# Side-chain replacements in a minibinder against a DUF1579 protein

The target is a DUF1579 domain-containing protein from Pseudomonadota.

Target sequence: MFTSDDFNDLKFLEGRWEGTGPDGVKFYERYAFEGRNLMRSTRFKDSSFSDAVDGSSVEFADGRVVSKWNEFSWEASELAKDRACFSPVNAPSAFCWELVSESELQVIQRWTGEDGSPQEYVVPLRRL

Starting binder sequence: MSMQEFQIRAFVAHLMRERQKLKDELRFGDLSREEKRETRRLIRSAKKRIKKYAAFFPDIEVN

This is the structural model for those sequences.
């Protein structure tokens, strides 16, 4: 069970970020708290952060922290001031946000391959 | 695309590569009868999962 203070540990994510996905393609996301119990993730078309095109949420309720995007959902398994990890509830993989430095963040995606081997994909983000 | 969308897309791409690797092992590998049966099962399992998650992305082709 997490507390409200545990949820507030996600404050390290607040701000504007430029991520680098497959093939070097850039994406732009803003994380912002909306009240005490919700952090909104908003994807923007470009680095002006003026045209929102998609979004997801992380919500604290009843001692649980749940991330949702479309039909997919994850539940927090670890919350700290520089790291937040989520297990799949209705999703194919787990992920963590991990702060590497004041301006450098990683999203680390993990899953088990069909042969049972552990798999990992890392998406770097930098604070703008 | 959002970070969560990237996660699902990356997962599907990995499964497609893994399934192809399993198909290559079945065709060109030196597998016992029991290993071939298990490999065919894994190929079918991978296809079902690929189809399930690729359905969210019309630009992804599944064979």
């Amino acid at each position: 069970m997490f507390t409200s203070d545990d949820f507030n540990d996600l404050k390290f994510l607040e701000g504007r970020w430029e991520g680098t996905g497959p093939d070097g393609v850039k994406f732009y996301e803003r994380y912002a708290f909306e009240g005490r119990n919700l952090m909104r993730s908003t994807r923007f078309k470009d680095s002006s952060f003026s045209d929102a095109v998609d979004g997801s949420s992380v919500e604290f309720a009843d001692g649980r922290v749940v991330s949702k995007w479309n039909e997919f959902s994850w539940e927090a398994s670890e919350l700290a001031k520089d790291r937040a990890c989520f297990s799949p509830v209705n999703a194919p993989s787990a992920f963590c946000w991990e702060l590497v430095s004041e301006s450098e963040l990683q999203v680390i995606q993990r899953w088990t391959g069909e042969d049972g081997s552990p798999q990992e994909y890392v998406v770097p983000l930098r604070r703008l | 695309m959002s970070m969560q969308e990237f996660q699902i897309r990356a997962f599907v791409a990995h499964l497609m590569r893994e399934r192809q690797k399993l198909k290559d092992e079945l065709r060109f590998g030196d597998l016992s009868r029991e290993e071939k049966r298990e490999t065919r099962r894994l190929i079918r399992s991978a296809k079902k999962r690929i189809k399930k998650y690729a359905a969210f992305f019309p630009d992804i082709e599944v064979n």

All structures and effects on binding described here are computed predictions, not measurements.

## Trial 1: F56V

F56V is predicted to leave binding about the same. In the binder's second helix, F56 rests against target E71 and F72. The smaller valine keeps both and adds target W69, which binder I8 also reaches. Meanwhile, binder L15, S45 and A46 lose touch with target E114, so gains and losses may cancel. The starting sequence remains the working design.

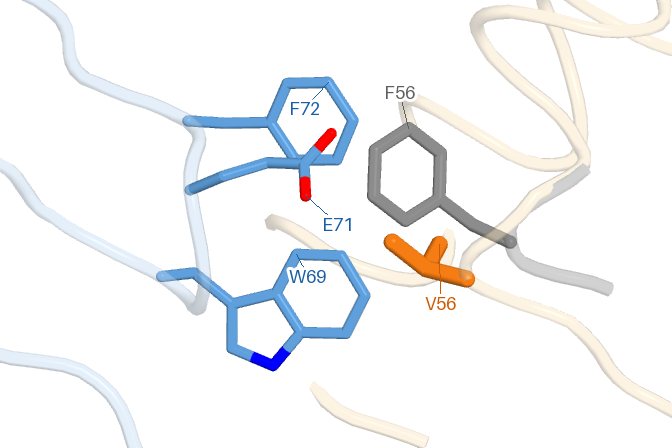
F56V beside target W69, E71 and F72, with the old side chain in gray, the new one in orange and target residues in blue. In every panel, a dashed line is a polar contact in that particular model; the text goes by what most predictions agree on, which may be fewer bonds.

## Trial 2: M3E+I8G

M3E+I8G is expected to reduce affinity sharply. Both positions lie in the binder's first helix, where M3 nestles against target F27, V107 and V123, and I8 against target F72, W74 and P92. The variant cannot be placed reliably on the target. A charge among nonpolar groups could be costly, as could glycine's missing side chain and flexibility. Neither replacement is kept.

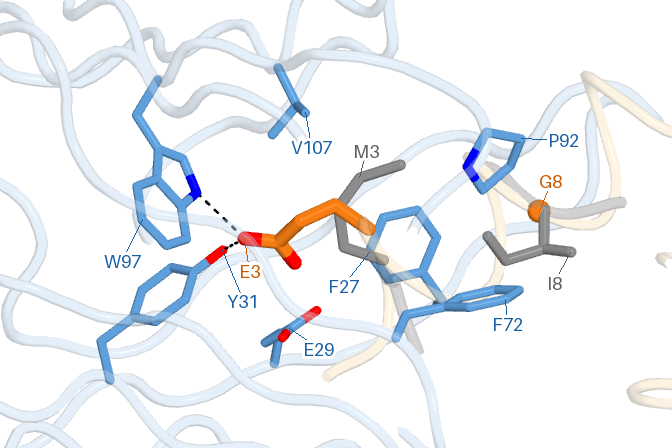
M3E+I8G, with target residues including F27, V107, F72 and P92.

## Trial 3: I8T+F11I

The pair I8T+F11I is computed to be unfavorable and is dropped. Binder I8 and F11 both touch target P92, and F11 also meets target W111. The new contacts are uncertain, but a small polar threonine and the loss of an aromatic ring plausibly leave this hydrophobic surface less well covered.

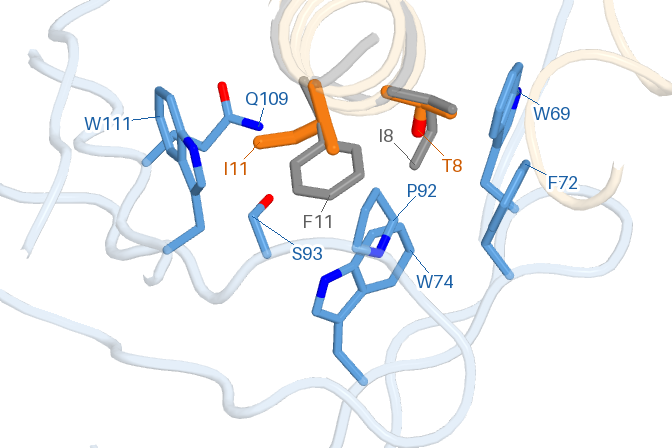
I8T+F11I near target F72, W74, P92 and W111.

## Trial 4: S2Q+R49L

With S2Q+R49L, the design is predicted to bind worse. Binder S2, just before the first helix, hydrogen-bonds to target W69, while R49 in the second helix forms a salt bridge with target E114. Leucine cannot make that bridge, and glutamine may be too long for serine's place. Without a dependable model of the complex, both remain possible causes. The working design stands.

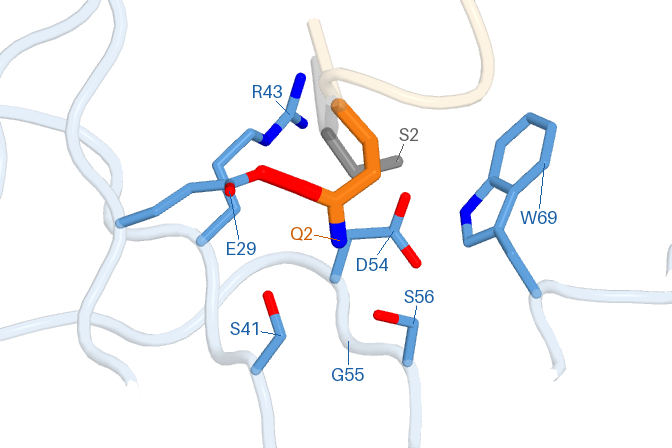
S2Q among target R43, D54, S56 and W69.

## Trial 5: S2E+Q4V

S2E+Q4V is expected to reduce affinity and is set aside. Binder Q4 hydrogen-bonds to target S67 and lies against target W69 and W74. Valine's side chain cannot form that bond, and glutamate at binder position 2 might be repelled by target D54. These are only inferences, since the variant's placement is unresolved.

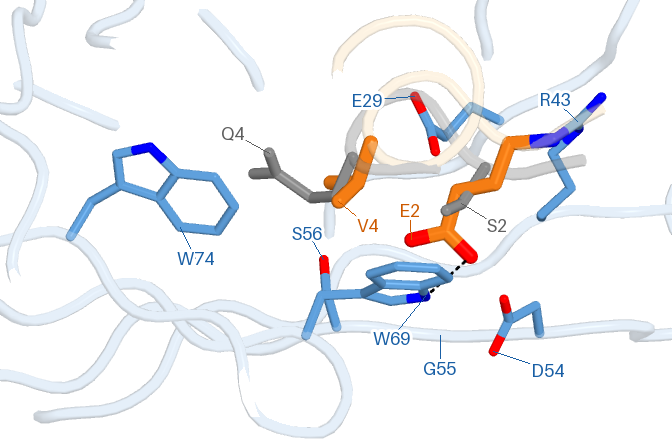
S2E+Q4V with target R43, D54, W69 and W74.

## Trial 6: L22F

L22F is predicted to bind better. Leucine at this first-helix position makes no consistent contact, whereas phenylalanine reaches E114 and D115 in a target loop. Even acidic residues offer backbone and methylene groups for a ring to lie against. That added surface apparently outweighs losing the bond from binder Q4 to target S67 and the contact of binder A46 with target E114. L22F enters the working design.

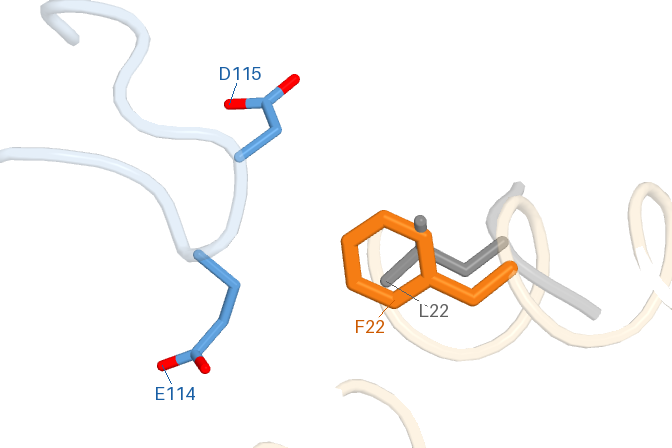
L22F next to target E114 and D115.

## Trial 7: L42H+F56H

L42H+F56H is computed to be roughly neutral. Binder L42 only grazes target E114, while H42 hydrogen-bonds to its backbone. Binder H56 keeps the contacts with target E71 and F72 and adds a hydrogen bond to E71. Such bonds may merely repay the cost of separating polar groups from water. The pair is not carried forward.

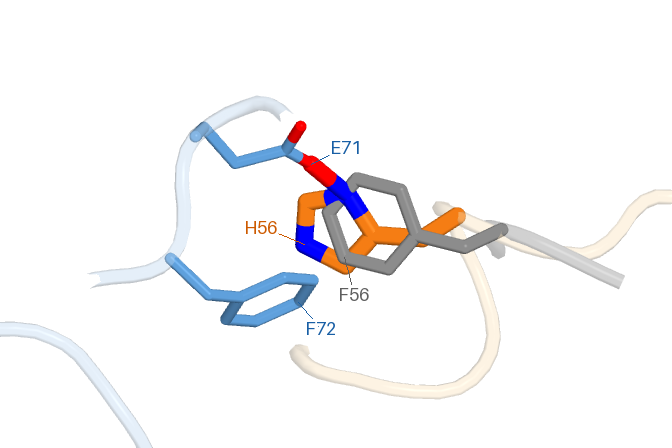
F56H beside target E71 and F72.

## Trial 8: E18R

E18R is expected to reduce affinity greatly. Binder E18, in the first helix, lies against target G113 and E114 and hydrogen-bonds to the backbone of E114 and D115, despite the nearby negative charge of D115.

Arginine forms salt bridges with both acidic residues but gives up the backbone bonds. Binder L15 also loses target E114, and binder F22 loses target D115. A close fit to this loop's backbone seems to matter more than opposite charges, and E18 stays.

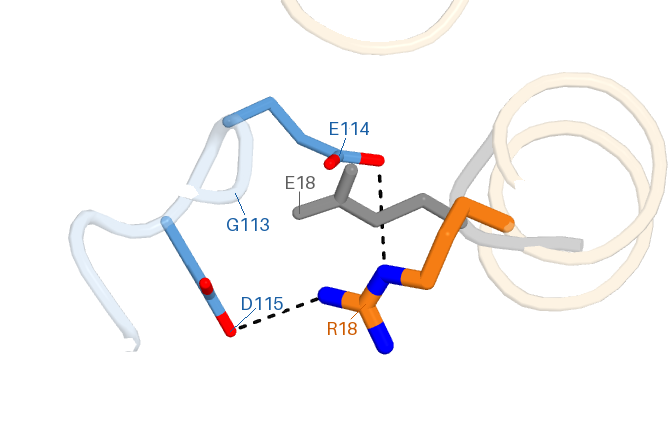
E18R with target G113, E114 and D115.

## Trial 9: F56M

Predicted affinity hardly moves with F56M. Methionine retains target F72 and trades E71 for W69 and N70. Elsewhere, binder M1 and S2 lose their hydrogen bonds, and binder M3 exchanges target V123 for F95. The rearrangement brings no evident net benefit, and the working design is unchanged.

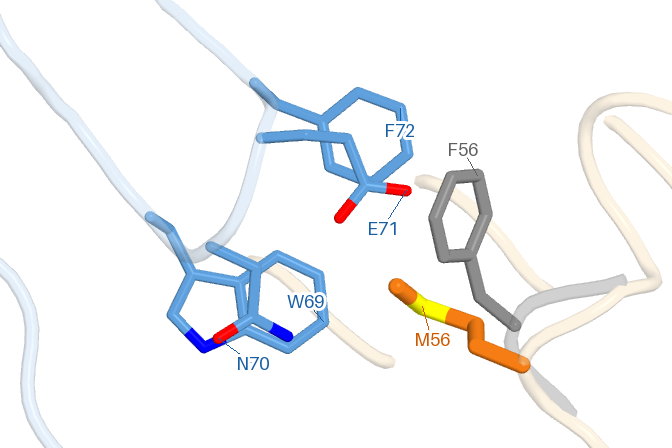
F56M near target W69, N70, E71 and F72.

## Trial 10: M3L+Q4H

M3L+Q4H is expected to enhance affinity. Binder L3 preserves methionine's contacts, including the backbone hydrogen bond to target E29, and adds target W97. Binder H4 stays against target W69 and W74 and also reaches F95.

Fuller packing against these aromatic strand residues may outweigh the hydrogen bonds lost at binder M1 and S2. Binder E5 also no longer sits close to the like-charged target D54. Both replacements join the working design, with their separate contributions unknown.

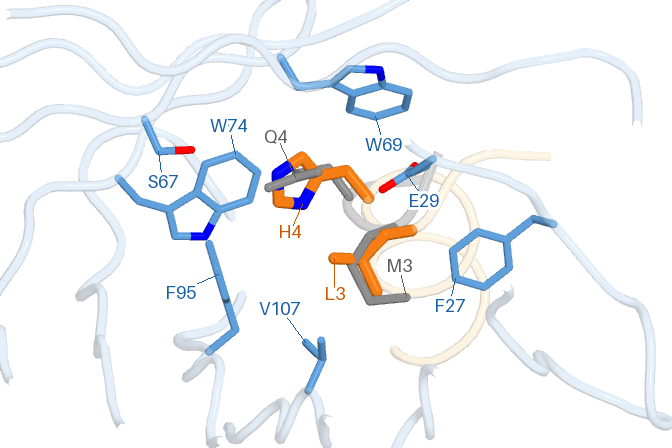
M3L+Q4H among target F27, E29, W69, W74, F95 and V107.

## Trial 11: F6I

F6I is computed to be favorable and is carried forward. In the first helix, binder F6 touches target G21, P22, V25 and F27, whereas isoleucine touches only P22 and F27. The contacts do not explain the gain, though a more compact hydrophobic side chain may fit with less strain.

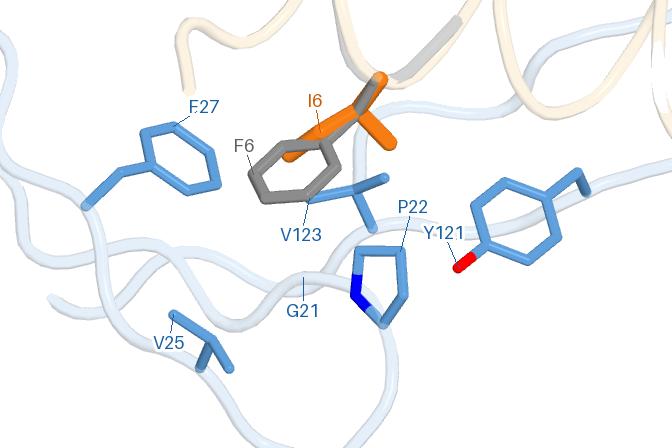
F6I beside target G21, P22, V25 and F27.

## Trial 12: V12I+R49H

The V12I+R49H variant is predicted to bind better and becomes the working design. Neither valine nor isoleucine at binder position 12 consistently meets the target, so any effect there is probably indirect. Binder H49 replaces the salt bridge to target E114 with a hydrogen bond, and binder A46 regains contact with E114. The shorter histidine may let the loop settle closer, but this trial cannot credit either replacement alone.

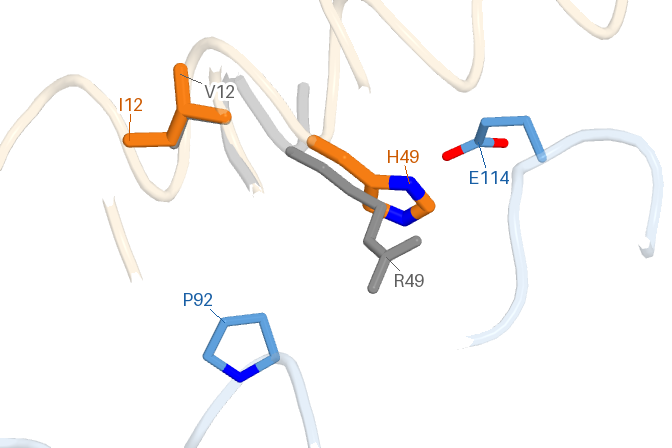
V12I+R49H with target P92 and E114.

## Trial 13: L42Q+Y53K

L42Q+Y53K is computed to be strongly unfavorable and is discarded. In the working design's second helix, L42 touches target E114, and Y53 covers target F72 and P92. No trustworthy arrangement emerges for the variant. Lysine is probably a poor substitute for a ring on that nonpolar patch, although glutamine may share the blame.

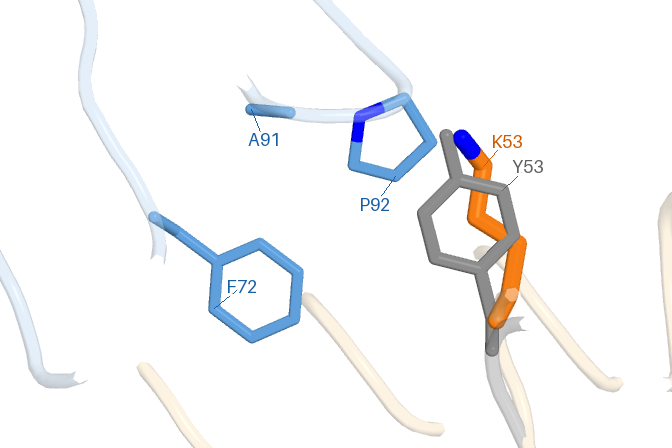
Y53K laid onto the earlier design's pose, with target F72, A91 and P92.

## Trial 14: F56L

F56L makes little difference to expected affinity, so F56 stays. Leucine lets go of target E71 but still meets F72. Valine, histidine and methionine also preserve the F72 contact, which may explain this position's tolerance.

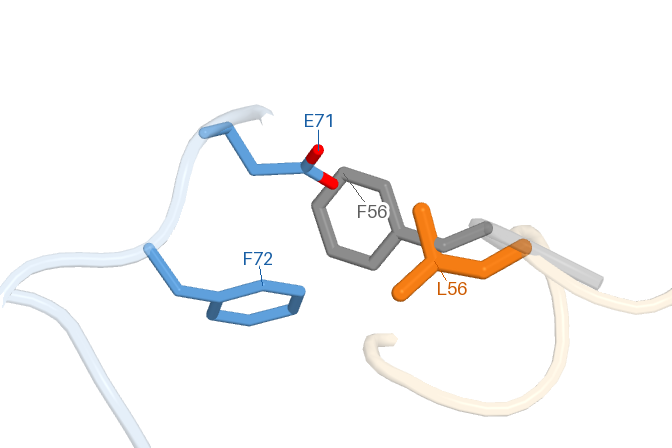
F56L next to target E71 and F72.

## Trial 15: E5L

With E5L, the design is predicted to bind far worse. Both side chains lean on target W69 from the first helix. Binder L3 loses target W97, while binder S2 and F56 gain target R43 and W69, respectively. These modest shifts do not readily account for so large an effect. The working design keeps E5.

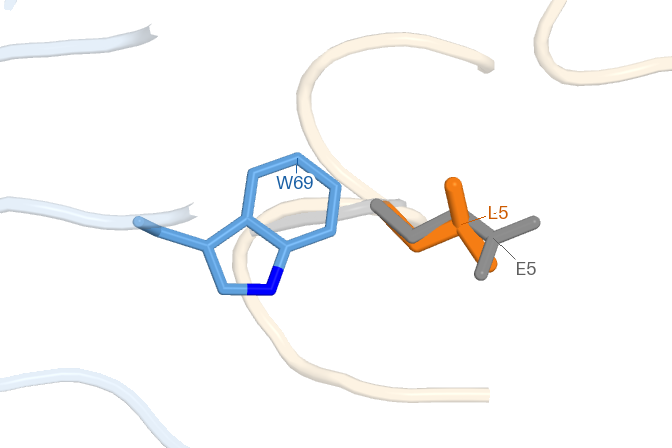
E5L beside target W69.

## Trial 16: L3M+E18V

L3M+E18V is expected to reduce affinity substantially and is not kept. Restoring binder M3 forfeits target W97. Binder V18 still touches target E114 but loses G113 and the bonds to the loop backbone, and binder L15, F22 and A46 also shed loop contacts. The resemblance to E18R suggests that position 18 contributes, though its share is not isolated.

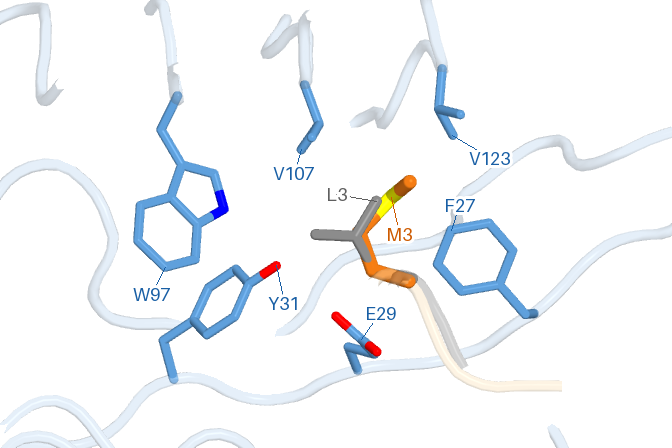
L3M among target F27, W97, V107 and V123.

## Trial 17: H4Q+F22W

H4Q+F22W is computed to be unfavorable, leaving the working design as it is. Returning to binder Q4 removes the contact with target F95. Binder W22 still meets target E114 and D115, but binder E18 loses its packing against target G113 and E114 and its bond to the E114 backbone. The bulkier ring may displace E18, and either replacement could contribute to the outcome.

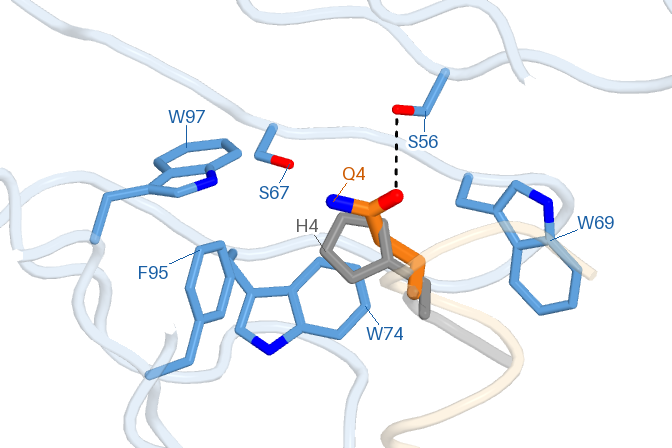
H4Q near target S67, W69, W74 and F95.

## The final design: M3L+Q4H+F6I+V12I+L22F+R49H

The best design overall is the working design from trial 12. It is predicted to bind far better than the starting binder, and its interface is modelled with confidence.

Final binder sequence: MSLHEIQIRAFIAHLMRERQKFKDELRFGDLSREEKRETRRLIRSAKKHIKKYAAFFPDIEVN

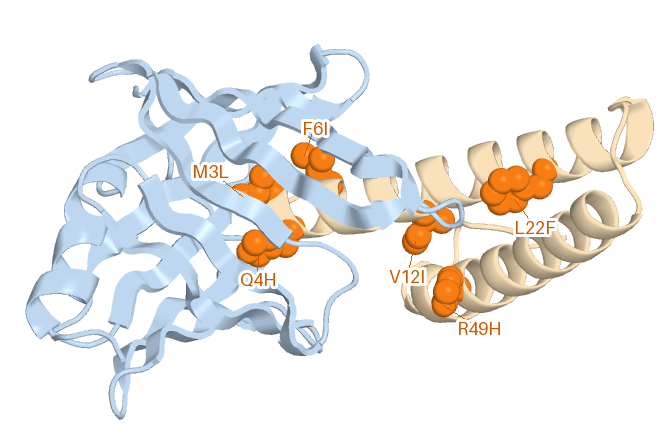
The whole final complex, with the target in pale blue, the binder in pale orange and side chains that differ from the start as orange spheres.

## What this target wants from a binder

The predictions favor close packing against the target's aromatic and aliphatic strand residues. On the binder, this means leucine at position 3 together with histidine at 4, and the compact isoleucine at 6. Hydrophobic binder I8 and aromatic F11 and Y53 cover the region around target P92 and appear worth preserving, although they are changed only in paired replacements. Binder Q7, A10 and H14 also line the interface but are untested.

At the target's E114 and D115 loop, the models favor binder E18 bonding to the backbone, with phenylalanine at 22 alongside it. Binder H49, introduced with I12, supplies a hydrogen bond to target E114. Binder position 56 accepts varied side chains with no predicted gain.

The predictions argue against trading binder E18 for a positive charge or replacing binder E5 with leucine. Less directly, they discourage charges at binder positions 3 and 53, and glycine or threonine at 8. An added salt bridge or hydrogen bond does not by itself raise predicted affinity, so check which existing contacts a replacement gives up.